Designing a minibinder for FlgB

The target is flagellar basal body rod protein FlgB from Myxococcia: MKLFGHTLRVLEIGLDSRLRRHEILSGNVANADTPGYRGRDLDVRRATIRRVIDEAATASGETGVRVPGTPEDDVYEVDAPAGLDGNTVDIDRTMAGLAQNGLEYSALAKSIRKKLALLRYVVTDGQG

The starting binder is: SEEDDEELDKNFKLVRAALKGFFIDAIGDDEEAIEKELKKLKKFFKKQGILSVEDMIYKVFGLP

Predicted complex (target, then binder):
């Protein structure tokens, strides 16, 4: 039996989703002055939930249990007015999203490190 | 309400496999013990008005 195996996987999925969102938002920043560029974002909570449920259902063999929609539905174009150049990126909103996403990433990374430290302690103590 | 009960039942089915994994981590792979904990958790969700898939997953696993 793996200690925290399923829980660590869920936290890892949460981390991966925040990494994906960071890449999308960083793309918005890189293209804030690109004519015609349409800013995008990830519904990070829905993306996380979809993967958690779908992976668990596959692992248990319950093939009929799925979240409606597809992973592509989780990425969306931000509904924002275009500037004169057709660009929809709001840099202040994007930077706020990056900051929020970074805090969530750090919280998840800290949780993963704590659980891994507990595992190392148990293995070292039990073999010592 | 009857609508809340139907929503709870539907959404709990969607998350059931993931919540089972949580209990395997917590108490080991004892099928009878895990089924007992899942029933208690579902009753807790009903009592607290926790109906959404998001709340069920995020609260149990401590996601931000």
């Amino acid at each position: 039996m793996k200690l925290f195996g399923h829980t660590l996987r869920v936290l890892e999925i949460g981390l991966d989703s925040r990494l994906r969102r960071h890449e999308i938002l960083s793309g918005n920043v890189a293209n804030a002055d690109t004519p015609g560029y349409r800013g995008r974002d990830l519904d990070v909570r829905r993306a996380t939930i979809r993967r958690v449920i779908d992976e668990a259902a596959t692992a248990s063999g319950e093939t009929g249990v799925r979240v409606p929609g597809t992973p592509e539905d989780d990425v969306y174009e931000v509904d924002a007015p275009a500037g004169l150049d057709g660009n929809t990126v709001d840099i202040d909103r994007t930077m706020a999203g990056l900051a929020q996403n970074g805090l969530e990433y750090s919280a998840l990374a800290k949780s993963i490190r704590k659980k891994l430290a507990l595992l190392r302690y148990v293995v070292t103590d039990g073999q010592g | 309400s009857e609508e809340d009960d139907e929503e709870l039942d539907k959404n709990f089915k969607l998350v059931r496999a993931a919540l089972k994994g949580f209990f395997i981590d917590a108490i080991g792979d004892d099928e009878e013990a895990i089924e007992k904990e899942l029933k208690k958790l579902k009753k807790f969700f009903k009592k607290q008005g926790i109906l959404s898939v998001e709340d069920m997953i995020y609260k149990v696993f401590g996601l931000p």

All structures, and the effect of every sequence change, are computer predictions rather than measurements.

1. In the binder's first helix, A18 grazes target V52 and A56, while D25 packs against target F4 and H6 and hydrogen-bonds along G5, H6 and T7. In the third helix, Y58 rests on target R45 and I49, and F61 on T7 and V10. If we make A18F, D25Q, Y58H and F61Y, do we lose affinity? Yes, predicted affinity falls sharply. No reliable binding arrangement emerges. Disturbing D25's hydrogen bonds is a plausible cause, but any of the changes could contribute.

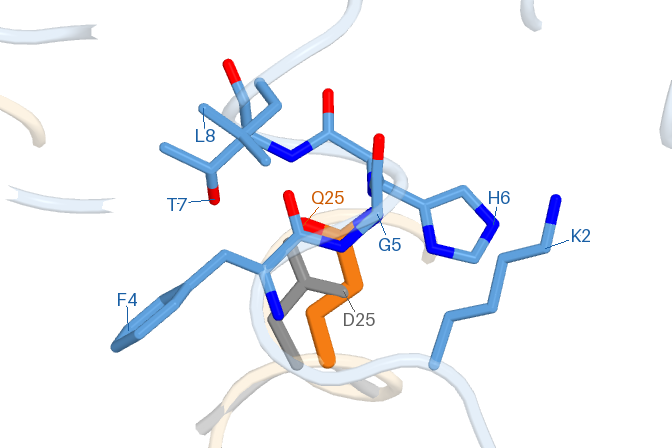
D25Q overlaid on the earlier pose near target F4, G5, H6 and T7, with the old side chain gray, the new one orange and target residues blue. Here and below, any dashes link polar atoms that lie close in one sampled model; the discussion ignores those that don't recur across predictions.

2. Binder E32, in the second helix, has no lasting contact with the target. Would you agree that E32K makes a better binder than the best design so far? The prediction disagrees; it is about equal. Lysine makes no lasting contact either, which probably explains why reversing the charge matters so little. We keep E32.

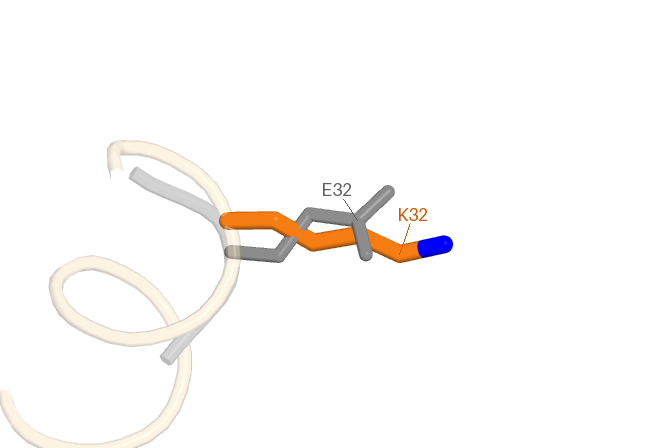
E32K, with no target residue near enough to draw.

3. Binder L14, in the first helix, brushes target I53, V65 and R66. With L14H, is binding tightened or loosened? Loosened, by the look of the prediction. Histidine packs against V65, but its polar ring may suit this partly hydrophobic patch less well than leucine does.

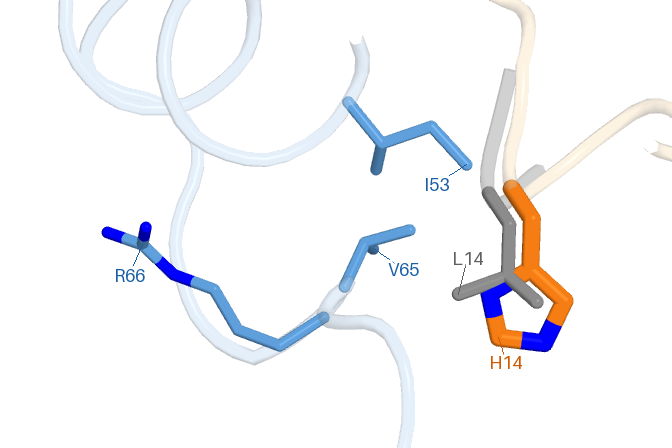
L14H beside target I53, V65 and R66.

4. The binder's tail also meets the target: L63 lies against V10 and L11, and P64 packs on E104 and L108 while its backbone hydrogen-bonds to R45. Do L63V and P64A, together with D25V and F61Y at the target's H6 and T7 region, leave binding intact? No, they badly impair predicted binding. The binder has no dependable placement. Valine cannot make aspartate's side-chain hydrogen bonds, and the tail residues both shrink, so several losses may add up.

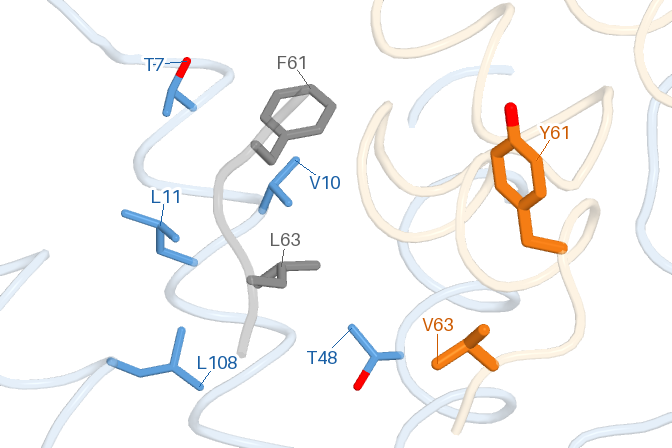
F61Y and L63V overlaid on the earlier pose near target T7, V10 and L11.

5. In the binder's first helix, V15 lightly touches target I53, and F22 grazes H6 and T7. In the third, I57 packs on target V52, and F61 on T7 and V10. If we make V15W, F22H, I57L and F61Y, do we lose affinity? Yes, the predicted loss is large. The complex cannot be modelled with confidence. A bulky tryptophan or a more polar residue at 22 might upset helix packing, but neither is tested alone.

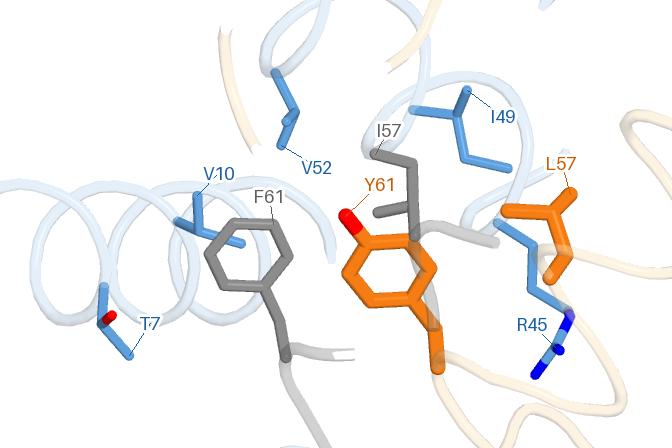
F61Y and I57L overlaid on the earlier pose near target T7, V10, I49 and V52.

6. P64 ends the binder, touching target R45, E104 and L108. Would you agree that P64H makes a better binder? The prediction disagrees; it binds worse. Histidine only skims R45, and the packing on E104 and L108 is gone. Proline's compact, rigid ring seems to fit this spot better.

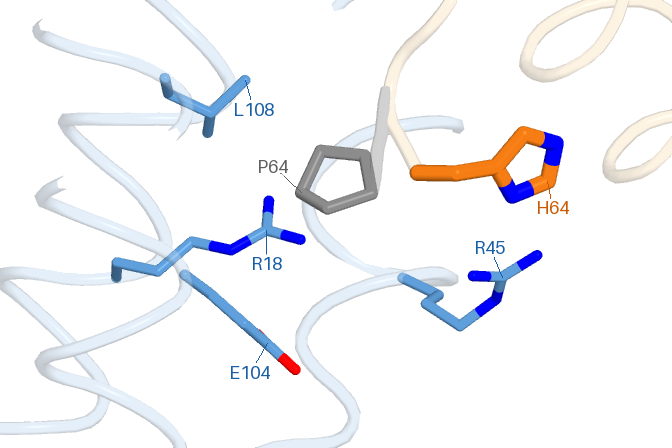
P64H among target R18, R45, E104 and L108.

7. Binder G28 sits in the loop after the first helix and just reaches target M1. With G28I, is binding tightened or loosened? Greatly loosened, according to the prediction. No convincing complex forms. So faint a contact hardly explains this, but glycine allows backbone angles that other residues resist, and the loop may need them.

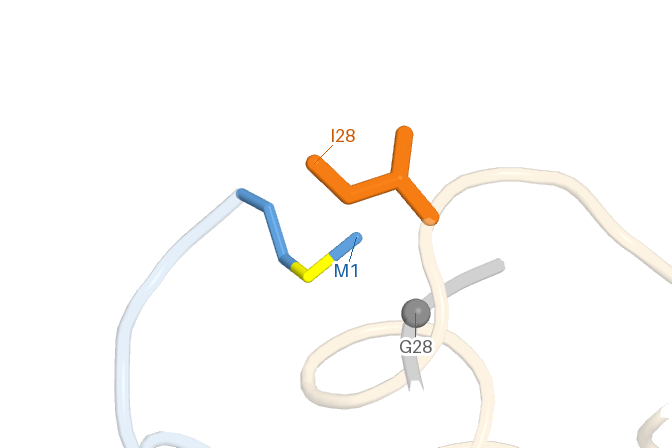
G28I overlaid on the earlier pose near target M1.

8. Does G28V, which puts a smaller branched side chain in the same loop near target M1, leave binding intact? No, predicted binding is severely impaired. Again the binder finds no reliable placement. Valine and isoleucine both branch next to the backbone, so both results fit a loop that needs glycine's freedom or lack of bulk.

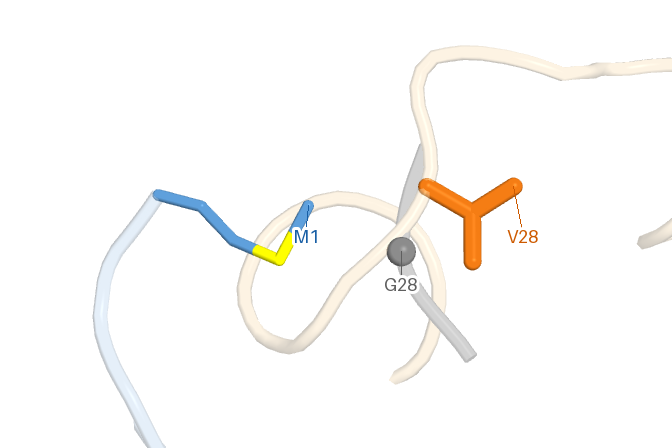
G28V overlaid on the earlier pose near target M1.

9. Binder V53, early in the third helix, grazes target I49 and I53. If we make V53P, do we lose affinity? No, we are predicted to gain it. Proline touches the same residues just as lightly, while binder V15 now packs on target I53. Proline is often comfortable at the start of a helix and may steady this one. V53P joins the best design so far.

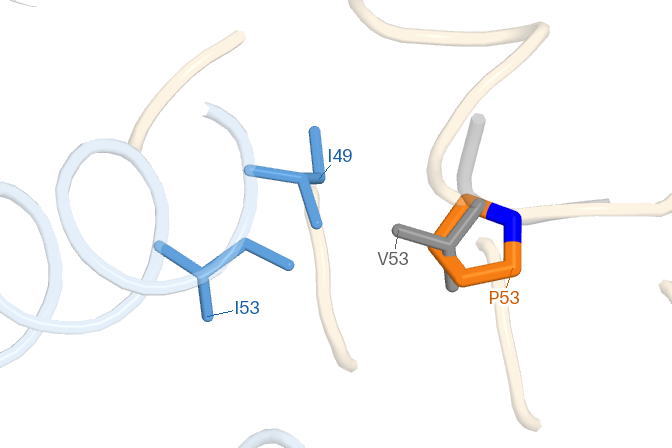
V53P beside target I49 and I53.

10. Binder P53 now brushes target I49 and I53, E54 packs on R45 and I49, Y58 on R45, and P64 on E104 and L108. Would you agree that P53R, E54I, Y58L and P64W make a better binder? The prediction disagrees; it binds far worse. The binder adopts a different pose, with its R53 hydrogen-bonding to target T7 and W64 lying on E104 and A107. Positions 54 and 58 lose steady contact, suggesting that the new interactions poorly replace those around target R45.

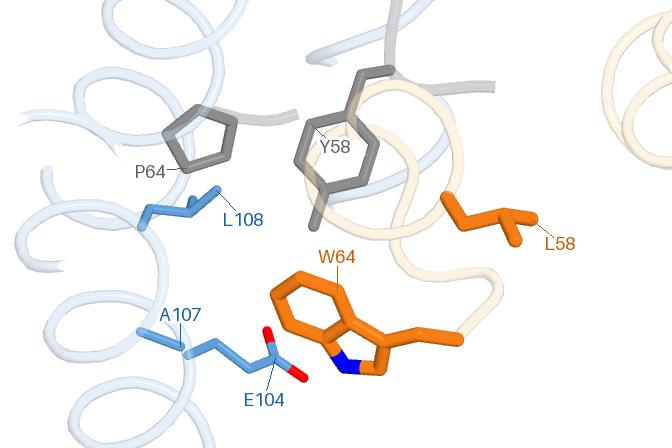
P64W and Y58L, with the old binder overlaid on the new pose near target E104, A107 and L108.

11. Binder F61 rests on target T7 and V10. With F61Y alone, is binding tightened or loosened? Seemingly neither, in the prediction. Tyrosine keeps both contacts, and binder I57 gains packing on target I53. The added hydroxyl appears tolerated, so F61Y by itself is unlikely to explain the earlier combined losses. We keep F61 for now.

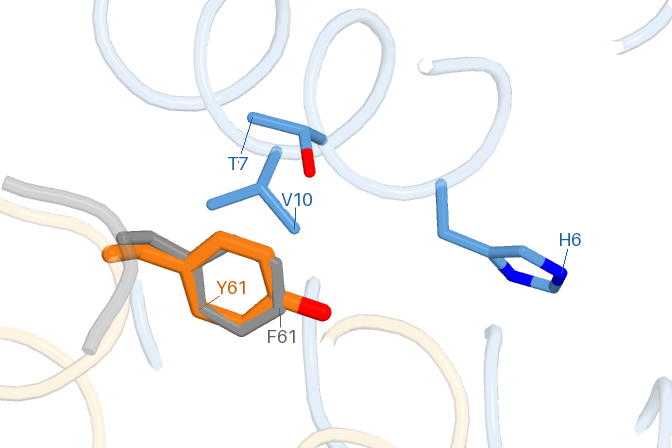
F61Y beside target H6, T7 and V10.

12. Does F61H, at that same contact with target T7 and V10, leave binding intact? No, predicted binding suffers greatly. Histidine still packs on both, but binder D25 loses its hydrogen bond to the backbone of target G5. The site seems to prefer the larger, more hydrophobic ring that phenylalanine and tyrosine share.

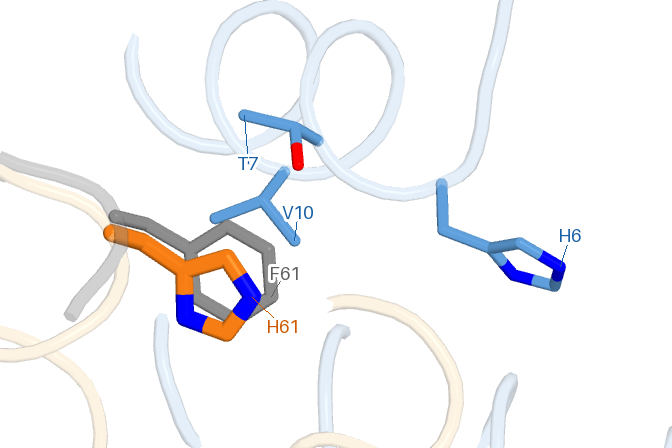
F61H beside target H6, T7 and V10.

13. Binder D25 hydrogen-bonds along target G5 to T7, Y58 packs on R45, F61 on T7 and V10, and L63 on V10 and L11. If we make D25N, Y58Q, F61M and L63W, do we lose affinity? Yes, predicted affinity drops steeply. No trustworthy pose remains. Asparagine keeps aspartate's shape without its charge, and methionine lacks an aromatic ring, but we cannot separate these effects from the rest.

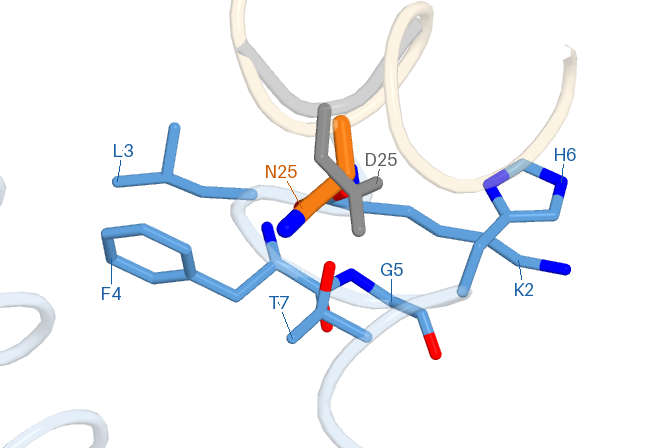
D25N overlaid on the earlier pose near target F4, G5, H6 and T7.

14. Binder P64 packs against target E104 and L108. Would you agree that P64G makes a better binder? The prediction disagrees; it binds worse. Glycine holds no steady contact. Like histidine, it gives up proline's packing and rigidity, probably leaving the tail looser.

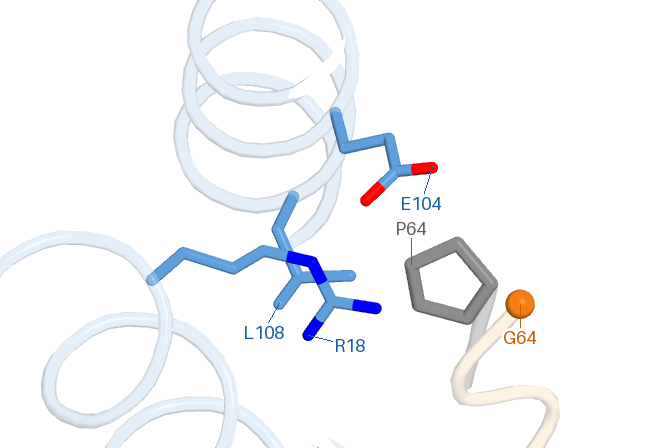
P64G near target R18, E104 and L108.

15. Binder I24 leans on target H6, next to D25 and its hydrogen bonds. I57 packs on target I49 and V52, and Y58 on R45. With I24L, D25A, I57A and Y58H, is binding tightened or loosened? Much loosened, by the look of the prediction. The binder's position becomes uncertain. The alanines remove both hydrogen-bonding groups and hydrophobic bulk, which may weaken separate parts of the interface at once.

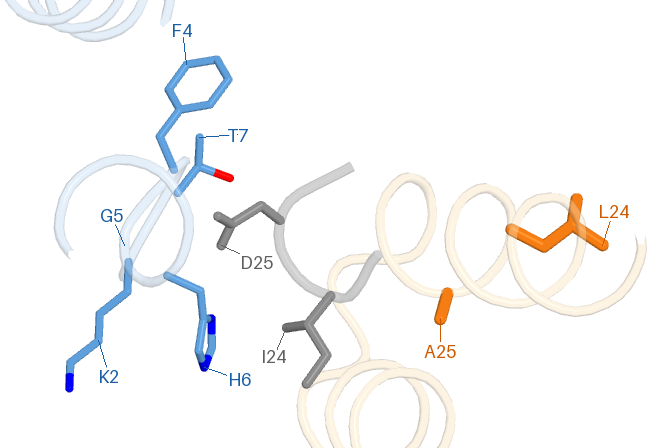
D25A and I24L overlaid on the earlier pose near target F4, G5, H6 and T7.

16. Binder Y58 lays its ring against target R45. Does Y58S leave binding intact? Yes, and it is predicted to improve it. Serine hydrogen-bonds to R45, and binder E54 gains a backbone hydrogen bond to the same residue. A small polar side chain may let the arginine settle closer to the helix. We carry Y58S forward.

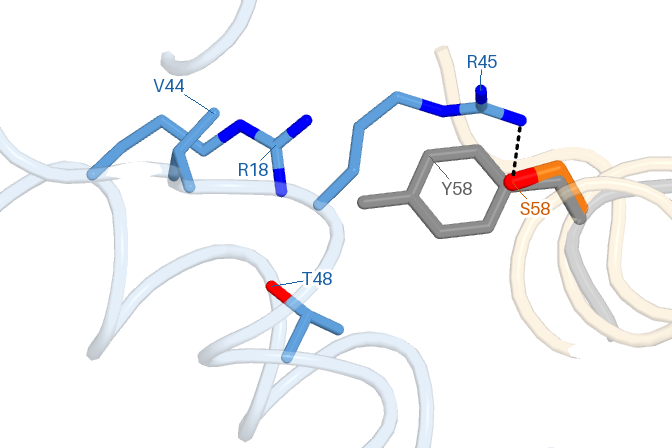
Y58S near target R18, V44, R45 and T48.

17. Binder G21 makes a backbone hydrogen bond to target H6, and A33, in the second helix, has no regular contact. I57 packs on target I49, and F61 on T7 and V10. If we make G21N, A33K, I57L and F61Y, do we lose affinity? No, predicted affinity rises. N21 packs on H6, L57 spans I49, V52 and I53, Y61 keeps its contacts, and K33 stays clear. Binder D25 loses a hydrogen bond to H6, and L63 its packing on L11. Leucine's broader hydrophobic contact may help, but no single change can take the credit. All are carried forward.

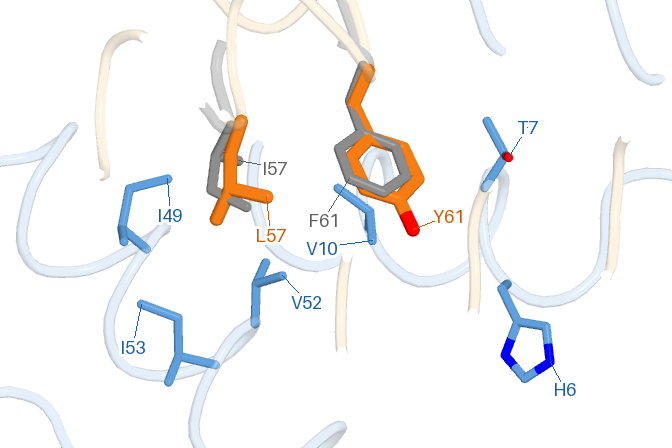
F61Y and I57L near target T7, V10, I49, V52 and I53.

18. Binder L57 sits against target I49, V52 and I53. Would you agree that L57M makes a better binder? The prediction disagrees; it binds worse. Methionine keeps I49 and V52 but misses I53, and binder I24 loses its packing on target H6. A flexible, unbranched chain may fill this patch less snugly.

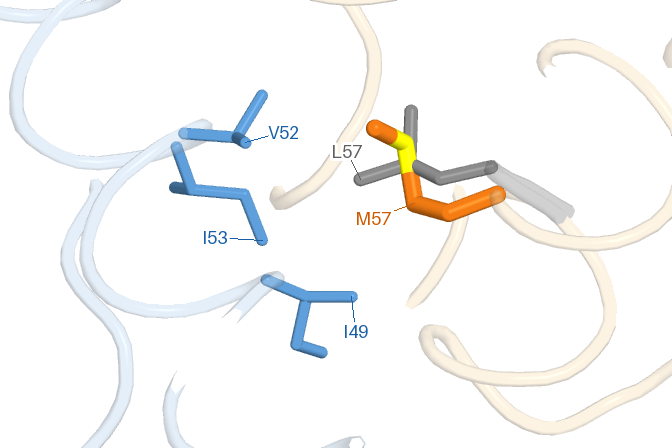
L57M beside target I49, V52 and I53.

19. With L57R, at the same contact with target I49, V52 and I53, is binding tightened or loosened? Drastically loosened, the prediction says. No credible pose is found. Burying a charge against these hydrophobic side chains is probably costly.

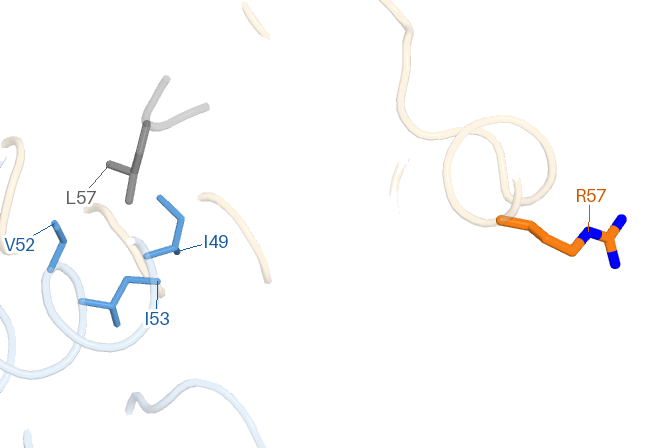
L57R overlaid on the earlier pose near target I49, V52 and I53.

The best design overall is design 17, which carries G21N, A33K, V53P, I57L, Y58S and F61Y. It has a confidently modelled interface and is predicted to bind far better than the start: SEEDDEELDKNFKLVRAALKNFFIDAIGDDEEKIEKELKKLKKFFKKQGILSPEDMLSKVYGLP

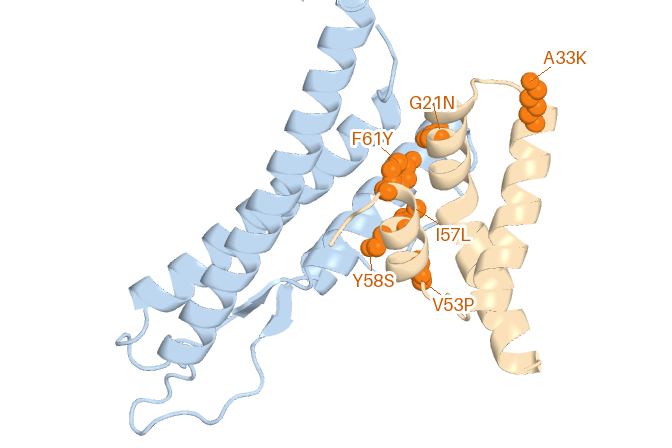
The final complex, with the target pale blue, the binder pale orange and the changed side chains as orange spheres.

Near the target's N-terminus, the predictions favor binder D25 hydrogen-bonding along G5 to T7, with N21 and I24 against H6. Every design that replaces D25 fares much worse, though always alongside other changes. Target T7 and V10 suit phenylalanine or tyrosine at binder position 61, with L63 also on V10.

For target I49, V52 and I53, the predictions favor leucine at binder position 57, with L14 and V15 also reaching I53 and proline nearby at 53. Target R45 prefers serine to tyrosine at binder position 58, and also meets binder E54 and forms a salt bridge with D55. Proline at 64 holds the tail against target E104 and L108.

The predictions argue against histidine at binder positions 14, 61 and 64, glycine at 64, methionine and especially arginine at 57, and branched side chains in place of G28.